User: How does a nanobody grip a surface where oily and aromatic side chains mix with charges and exposed backbone? The target is an expressed protein from Schizophyllaceae, possibly a single domain of it.

Target: MPCAFRLSVIVGPHLPNFGREGYAPTDLDWIHKDVDRDADVYLRVFRATEGGPSGNHWSADWRVGAMADGPMLAGLSAIRKLEVQQDPGHTHLTNWGPRTGMVDMMTAAAQDAFFLGRLSLPQRKHLERIAAWEPVRVPDGIWNCQHWLKSVLKKAVEAGLLEAETVARAVTAAAMVPNRKVTQAERDLGKNRYIL

Starting nanobody: QVQLVESGGGSVQPGESLRLSCQASGRGFIIIAMAWYRQAPGKQRELVARIFSDGSTNYGDSAWGRFTISRDNTRNTVYLQMTSLNVEDTAVYYCNGLVLRLDFGGRNFEYWGRGTQVTVSS

Folding the sequences together gives this model.
């Protein structure tokens, strides 16, 4: 017998359940906990290899866990991140809610990160709640992760968490970030890439 | 793209041992962590063991000190040594990789293998 057919009616332009299907991705929060002190929040741009600036991926993030776990890898840091992305094998973006992951501070951190504000832990938790409830649109070839984040940041300004002019400067700067080419070293197979 | 390929599954009798292997292949990525999950019929997929790039590990309740995760960094391969197997260990075992894709500016992605069947029966 085939799997039971699930008839989903998509009401309006948003995916049901924030696009979640399958298994939730790993959240490293249990080992790299956020801490009760003010942190600088950034709009971070991850450069794509094509599609112009609109093809780049955006997140809002801040560093976590630095004291509890020294770098396992040179240049990698733990971040709490607010984003949507297309999981491998999916045809849509998904909002899994805030999650802790890693960023390579040697490639993107200083040049492609744009200041959004310095927030207390309660303010960051409020920002997380805003992001957690932000809908994901049915794919239309136009709406993407950048539109999603702009909507989150707009709501954060409305909630008094971020300053409108600071957000506008960050968004404008992020929109100017170009694509990148993948170097030959980066194209190497994954051999010997368990990380120092 | 990143591919994870499991091997080493099979049928064994209670009390016996198996070693599972998972090799990560592809280009332009750094492995943050590798893990083994399992899914028995009618149950949800559960963590068995995880190993981080620094060698630190954590184990799910199902391992009960009988399973050991290890790695070979030169081959991007992770192993699950299973001992004292019992019928409750029958499941499909899945490799999972949390990676940083260099060709996407260092974004995090999570990949799954197709699984390998482990059957423990007398």
């Amino acid at each position: 017998m085939p799997c039971a057919f699930r008839l989903s009616v998509i009401v309006g332009p948003h995916l049901p359940n924030f696009g979640r299907e399958g298994y939730a991705p790993t959240d490293l929060d249990w080992i790299h906990k956020d801490v009760d002190r003010d942190a600088d929040v950034y709009l971070r741009v991850f450069r794509a290899t094509e599609g112009g600036p609109s093809g780049n991926h955006w997140s809002a993030d801040w560093r976590v866990g630095a004291m509890a776990d020294g770098p396992m890898l040179a240049g990698l840091s733990a971040i709490r991140k607010l984003e949507v992305q297309q999981d491998p094998g999916h045809t849509h973006l998904t909002n899994w809610g805030p999650r802790t992951g890693m960023v390579d501070m040697m490639t993107a951190a200083a040049q492609d990160a744009f200041f959004l504000g310095r927030l207390s832990l309660p303010q960051r938790k409020h920002l997380e709640r805003i992001a957690a409830w932000e809908p994901v649109r049915v794919p239309d070839g136009i709406w993407n992760c950048q539109h999603w984040l702009k909507s989150v940041l707009k709501k954060a300004v409305e909630a008094g968490l971020l300053e409108a002019e600071t957000v506008a400067r960050a968004v404008t700067a992020a929109a100017m970030v170009p694509n990148r080419k993948v170097t030959q070293a980066e194209r190497d197979l994954g051999k010997n890439r368990y990380i120092l | 793209q990143v591919q994870l390929v499991e091997s080493g599954g099979g049928s064994v009798q209670p009390g016996e041992s198996l070693r599972l292997s998972c090799q990560a292949s592809g280009r332009g990525f750094i492995i943050i962590a590798m893990a083994w999950y399992r899914q028995a019929p009618g149950k949800q997929r559960e963590l068995v063991a995880r190993i981080f790039s620094d060698g630190s590990t954590n184990y799910g309740d199902s391992a009960w000190g009988r399973f050991t995760i290890s790695r070979d960094n030169t081959r991007n391969t992770v192993y699950l040594q299973m001992t004292s197997l019992n019928v409750e260990d029958t499941a499909v075992y899945y490799c999972n990789g949390l990676v940083l894709r260099l060709d996407f500016g260092g974004r995090n992605f999570e990949y799954w293998g197709r699984g390998t069947q482990v059957t423990v029966s007398s």

Advisor: It has to cover nonpolar patches while finding partners for the polar groups it buries. All structures and binding effects here are computed predictions, not laboratory measurements. Numbering runs sequentially along each chain, without an antibody scheme. Replaced residues are always the binder's, and their contact partners the target's. Each candidate is built on and compared with the best design so far, the template.

User: What about Ile30 to Pro in CDR1, with Phe104 to Tyr and Gly105 to Pro in CDR3? Ile30 grazes target Arg193, and the others skim Phe46 and Arg47.

Advisor: The modelled interface deteriorates sharply, leaving no reliable placement. The old contacts are light, so prolines distorting the loops is a plausible cause.

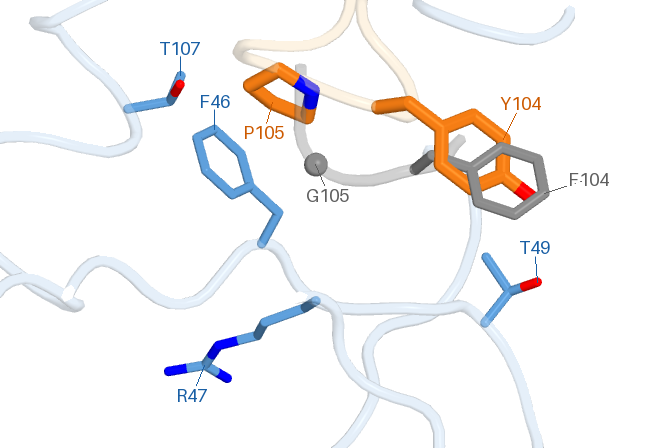
Phe104 to Tyr and Gly105 to Pro near target Phe46 and Arg47, with old side chains gray, new ones orange and target residues blue. Dashes in these pictures mark polar contacts in a single prediction; the text follows the consensus of the predictions, so the two can differ.

User: And Ile30 to Pro with Ile51 to Arg? Ile51, in CDR2, has no lasting target contact.

Advisor: Predicted affinity decreases greatly, and the binding geometry is uncertain. Position 51 usually faces a nanobody's core, where a charge could disturb the fold.

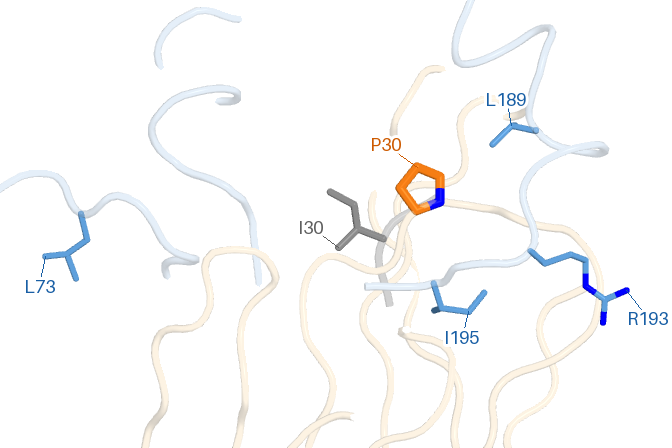
Ile30 to Pro near target Leu189 and Arg193.

User: Suppose Ile32 to Asp accompanies Ile51 to Thr? Ile32, in CDR1, rests against target Met102.

Advisor: The predicted effect is strongly negative, with no dependable complex. Burying a carboxylate against methionine is probably costly, though Thr51 may contribute.

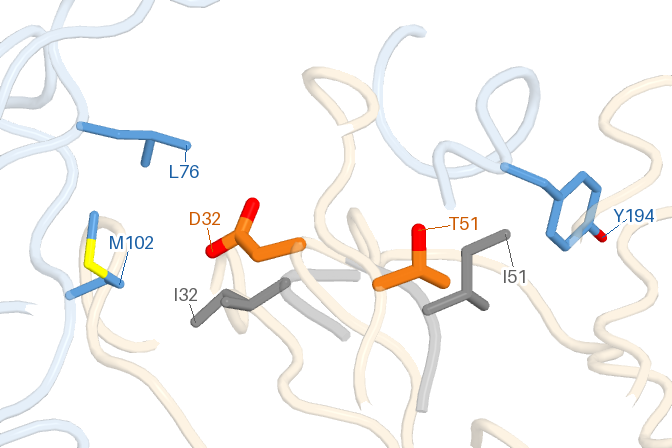
Ile32 to Asp and Ile51 to Thr, with target Leu76 and Met102.

User: What of Phe29 to Tyr, Phe52 to Asn and Phe104 to Pro? Phe52, in CDR2, covers target Leu28 and Trp30, while the others make glancing contacts.

Advisor: These are expected to reduce affinity severely. No clear pose emerges, perhaps partly because small, polar asparagine covers that hydrophobic patch poorly.

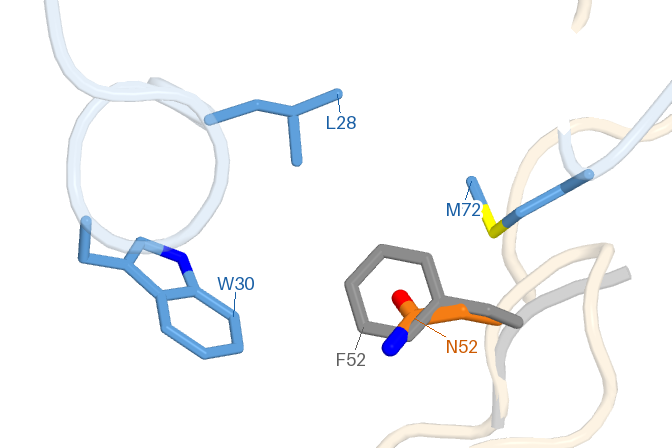
Phe52 to Asn, overlaid on the template's pose, near target Leu28 and Trp30.

User: How about Ile31 to Thr and Ser53 to Leu? Binder Ile31 lies against target Tyr194, and Ser53, in CDR2, brushes Leu73, Tyr194 and Ile195.

Advisor: The modelled interface improves, and this becomes the template. Thr31 only grazes Tyr194, but Leu53 settles against Leu73. Elsewhere, binder Arg27 gains a salt bridge to Asp188, Arg50 meets Trp30, and Phe52 reaches His32. Pairing two leucines plausibly helps by burying nonpolar surface, although neither replacement is isolated.

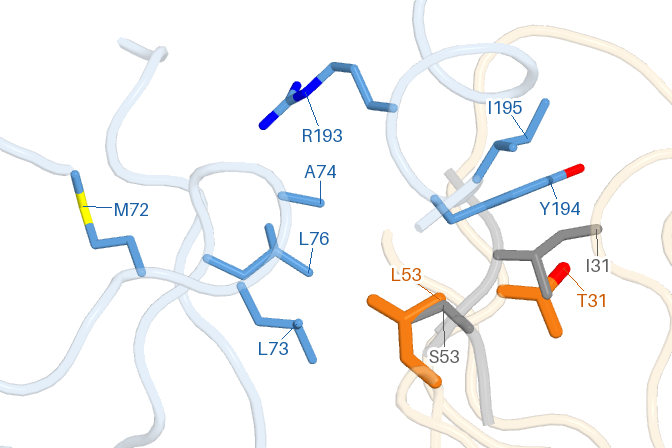
Ser53 to Leu and Ile31 to Thr near target Leu73 and Tyr194.

User: What follows from Thr31 to Tyr and Tyr111 to Trp? Thr31 skims target Tyr194, and Tyr111, in CDR3, leans on Pro88.

Advisor: Predicted affinity decreases steeply. The pose shifts, Tyr31 finds no steady partner, Trp111 merely brushes Asn192, and binder Arg27 loses its salt bridge. The larger rings may not fit the earlier arrangement.

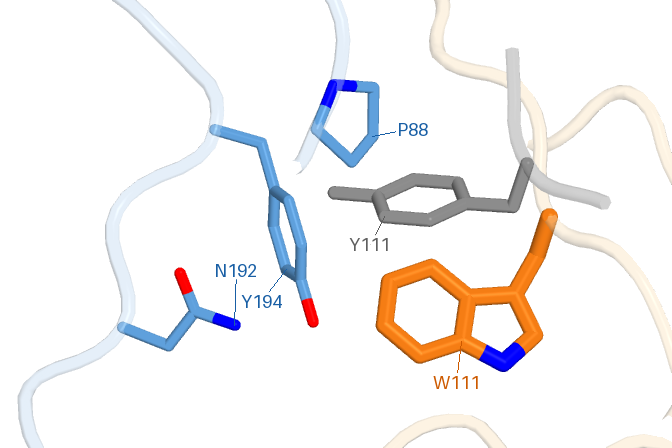
Tyr111 to Trp, with target Pro88 and Asn192.

User: Consider Arg50 to Lys, Gly105 to Ile and Glu110 to Pro. Arg50 touches target Trp30, Gly105 lightly meets Phe46 and its surroundings, and Glu110 lies along Pro25 and Thr26, hydrogen-bonding to the latter.

Advisor: The modelled interface deteriorates badly, with no trustworthy pose. Proline cannot reproduce glutamate's hydrogen bonds, and isoleucine may strain a turn suited to glycine.

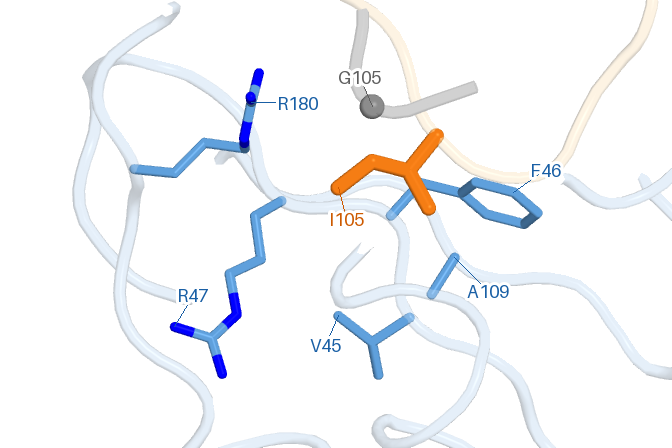
Gly105 to Ile, overlaid on the template's pose, near target Phe46 and Arg47.

User: And Ile32 to Gln with Leu98 to Gly? Ile32 contacts target Met102, while Leu98, in CDR3, covers Thr26 and Leu28.

Advisor: The predicted effect is large and negative, and placement becomes unreliable. Giving up two hydrophobic side chains probably leaves both patches poorly covered.

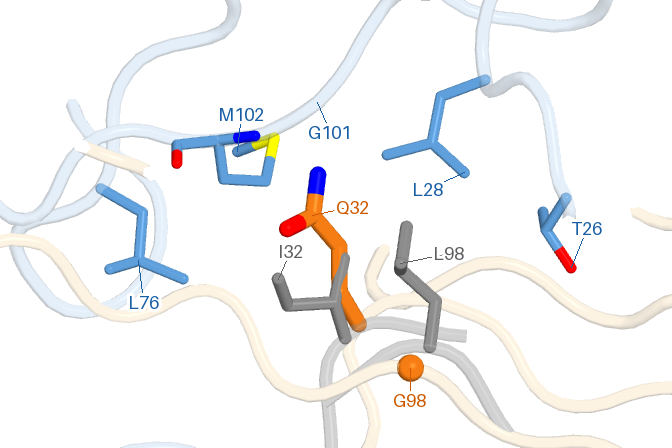
Ile32 to Gln and Leu98 to Gly, overlaid on the template's pose, near target Met102 and Leu28.

User: Within CDR3, what about Leu102 to His, Asp103 to Met and Arg107 to Leu? Leu102 touches target Glu186, and Asp103 touches Val182. Arg107 lies against Phe46 and His57 and hydrogen-bonds to Gln85.

Advisor: This candidate is expected to reduce affinity greatly, and its contacts are unresolved. Leucine lacks arginine's hydrogen-bonding tip, which may be part of the cause.

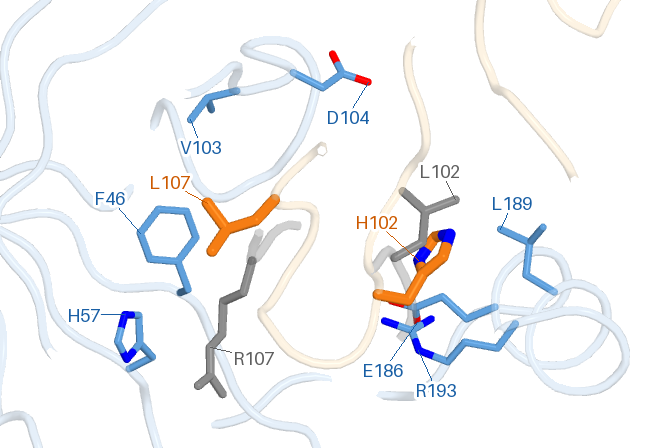
Leu102 to His and Arg107 to Leu near target Glu186, Phe46 and His57.

User: How do Arg107 to His, Asn108 to Thr and Tyr111 to Val fare? Between Arg107's site and Tyr111's contact with Pro88, Asn108 hydrogen-bonds to target Gln85 and the Met102 backbone.

Advisor: Predicted affinity decreases drastically, without a credible pose. Shorter or branched side chains may fail to reach these partners.

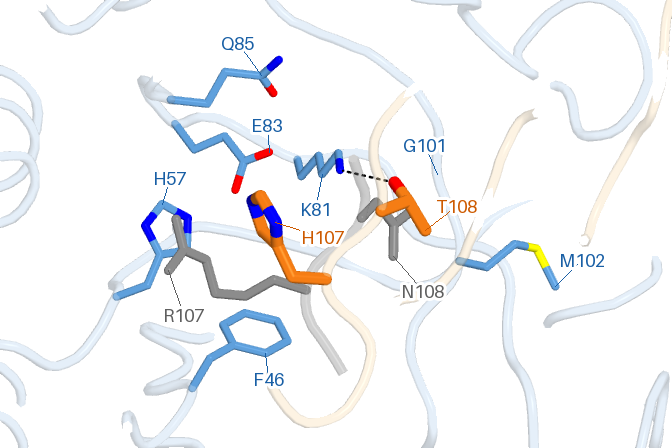
Arg107 to His and Asn108 to Thr near target His57, Gln85 and Met102.

User: What about Gly28 to Asp and Phe109 to Val? Gly28, in CDR1, shares a backbone hydrogen bond with target Arg187, and Phe109 covers Gln85 and Pro88.

Advisor: The predicted effect is negative. Asp28 meets Val182 and forms a salt bridge with Arg187, but binder Arg27 loses Asp188 and sits near that same positive Arg187. Val109 keeps only Pro88. The new charge pair apparently cannot repay the losses.

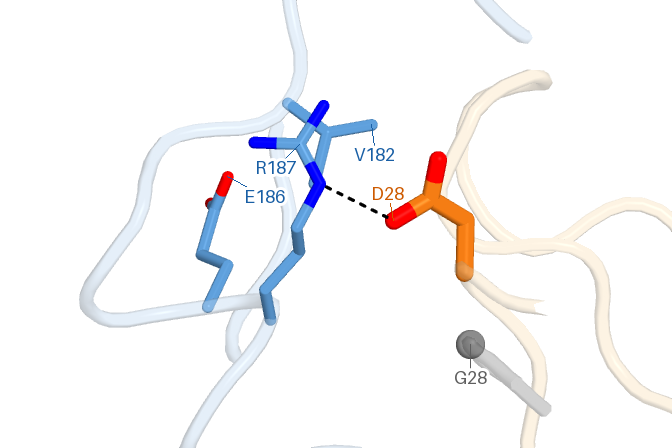
Gly28 to Asp near target Val182 and Arg187.

User: And Ile32 to Val, Gly106 to Pro and Arg107 to Ser? Ile32 meets target Met102, Gly106 grazes Phe46 and Met102, and Arg107 engages Phe46, His57 and Gln85.

Advisor: The modelled interface deteriorates severely, and no pose is convincing. Lost reach and a constrained CDR3 could both matter.

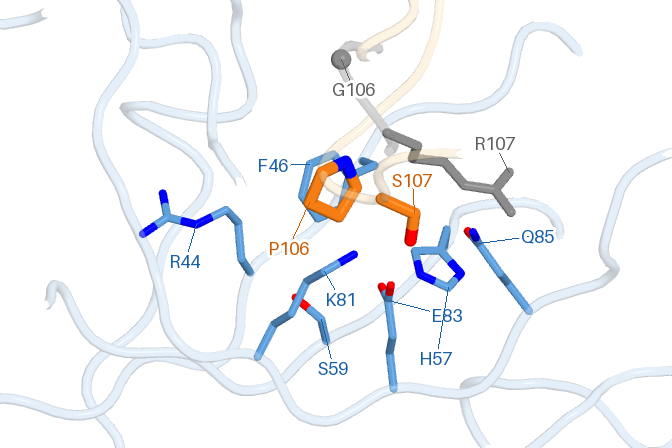
Gly106 to Pro and Arg107 to Ser, overlaid on the template's pose, near target Phe46, His57 and Gln85.

User: Take Phe52 to Leu with Leu53 to Ser. Phe52 spans target Leu28, Trp30, Ile31, His32, Leu73 and Met102, and Leu53 touches Leu73.

Advisor: Predicted affinity decreases sharply. Leu52 retains only target Trp30 and Ile31, while Ser53 skims Ile195 and Leu196. Neither now covers Leu73, so shrinking both neighbors probably sacrifices too much hydrophobic contact.

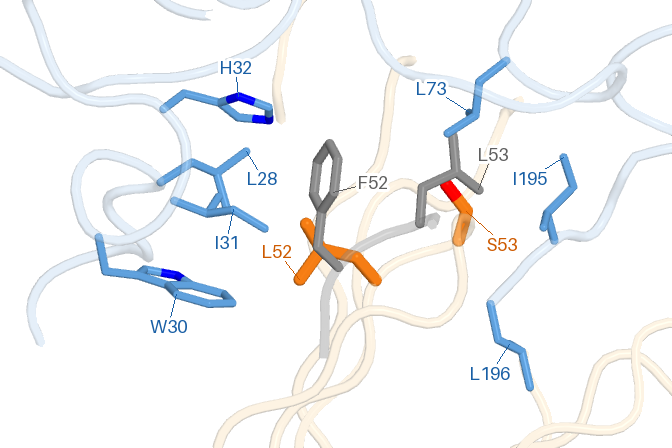
Phe52 to Leu and Leu53 to Ser near target Trp30, Ile31 and Leu73.

User: What of Ile32 to Leu, beside target Met102, with Arg107 to Ser, beside Phe46, His57 and Gln85?

Advisor: The predicted effect is strongly negative, with no settled geometry. Losing arginine's reach is a likely cause, though position 32 may also need isoleucine's particular shape.

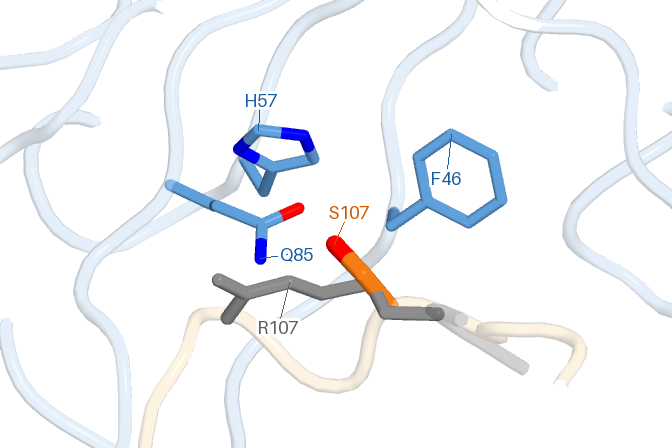
Arg107 to Ser near target Phe46, His57 and Gln85.

User: How about Arg50 to Ile, Phe52 to Leu and Glu110 to Asp? The first two share target Trp30, and Glu110 holds Pro25 and Thr26.

Advisor: Predicted affinity increases, and all three enter the template. Ile50 rests on Trp30, Leu52 covers target Leu28, Trp30 and Ile31, and Asp110 preserves the Thr26 hydrogen bonds. Uncharged isoleucine may suit the tryptophan better, and Leu52 seems acceptable here with Leu53 retained, but the credit cannot be divided.

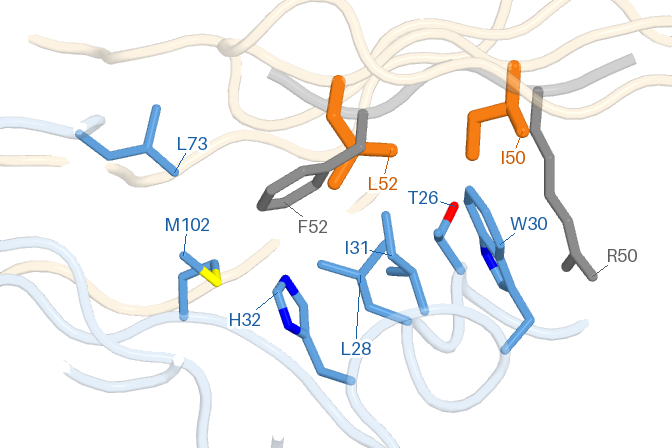
Phe52 to Leu and Arg50 to Ile near target Leu28 and Trp30.

User: What happens with Ile30 to Met, Leu53 to Val and Asp54 to Leu? Ile30 now touches target Leu189, Leu53 meets Leu73 and Tyr194, and Asp54 meets Met72.

Advisor: The modelled interface deteriorates. Met30 moves to Leu76 and Tyr194, Val53 keeps only Leu73, and Leu54 reaches Met67, Ala68 and Leu73. Binder Asn73 also loses Tyr194, but the contacts do not clearly explain the result.

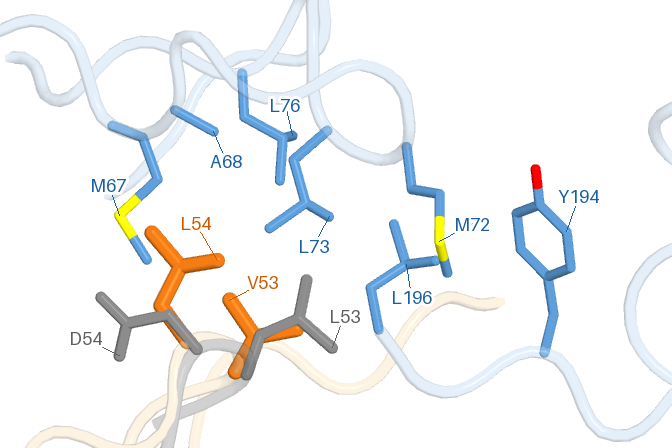
Leu53 to Val and Asp54 to Leu near target Met67, Leu73 and Tyr194.

User: And Arg27 to Tyr, Leu53 to Trp and Arg107 to Asn? Arg27 abuts the similarly charged target Lys191, Leu53 spans Leu73 and Tyr194, and Arg107 engages Phe46, His57 and Gln85.

Advisor: The combination is expected to reduce affinity. Tyr27 stays against Lys191, and Asn107 touches Phe46 while hydrogen-bonding to His57, Glu83 and Gln85. Trp53 switches to Leu76, Met102 and Leu196, and the pose shifts, possibly to accommodate its bulk.

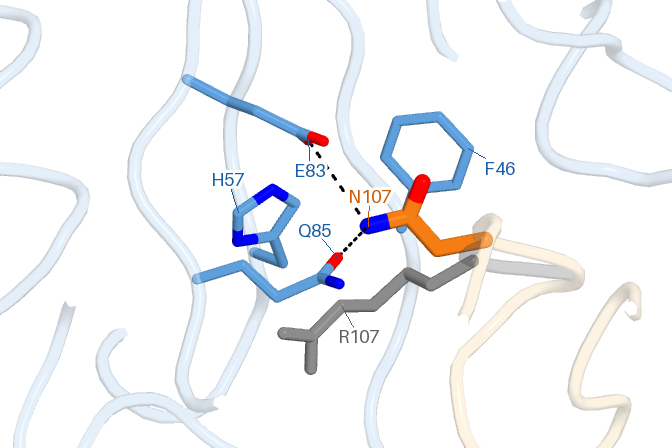
Arg107 to Asn near target His57, Glu83 and Gln85.

User: What about Thr31 to Ile, Leu53 to Asp and Asn108 to Gln? Thr31 now lacks a steady partner, Leu53 covers target Leu73 and Tyr194, and Asn108 bonds to Gln85 and Met102.

Advisor: Predicted affinity decreases. Binder Ile31 grazes Tyr194 and Ile195, Asp53 moves to Leu76, and Gln108 keeps only the Met102 bond. Binder Arg107 and Phe109 also lose Gln85. That loosened network and a charge among leucines are plausible causes.

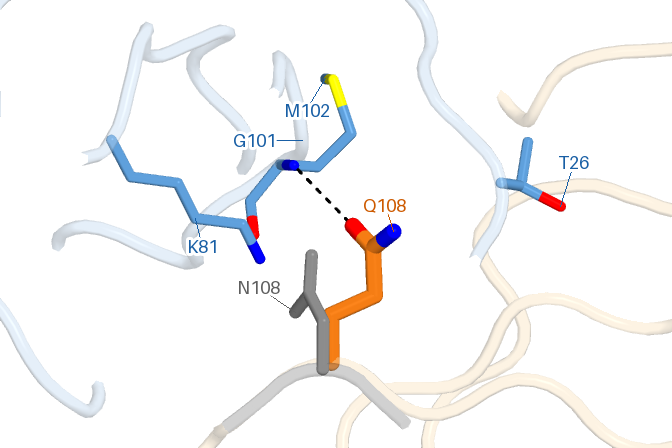
Asn108 to Gln near target Gly101 and Met102.

User: Which design is best overall, and what does this target want?

Advisor: It is the template carrying Ile31 to Thr, Arg50 to Ile, Phe52 to Leu, Ser53 to Leu and Glu110 to Asp, which together are expected to enhance affinity greatly over the start.

Final nanobody: QVQLVESGGGSVQPGESLRLSCQASGRGFITIAMAWYRQAPGKQRELVAIILLDGSTNYGDSAWGRFTISRDNTRNTVYLQMTSLNVEDTAVYYCNGLVLRLDFGGRNFDYWGRGTQVTVSS

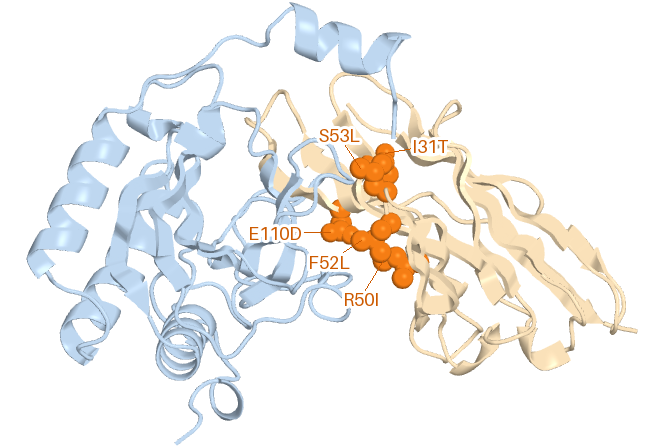
The final complex, with the target pale blue, the binder pale orange and side chains differing from the start as orange spheres.

The predictions favor medium-sized hydrophobic side chains in CDR2: Ile50 and Leu52 around target Trp30, and Leu53 against Leu73 and Tyr194. They also favor keeping binder Ile32 on Met102 and Leu98 on Leu28. In CDR3, they prefer long Arg107 across target Phe46 and His57, hydrogen bonds from Arg107 and Asn108 to Gln85, aromatic Phe109 and Tyr111 on Pro88, and an acidic residue at 110 bonding to Thr26.

Candidates that add loop prolines, put polar residues on the hydrophobic patches, or replace Leu53 or Arg107 all fare worse in the predictions. Because the replacements come in groups, these preferences remain inferences about each position.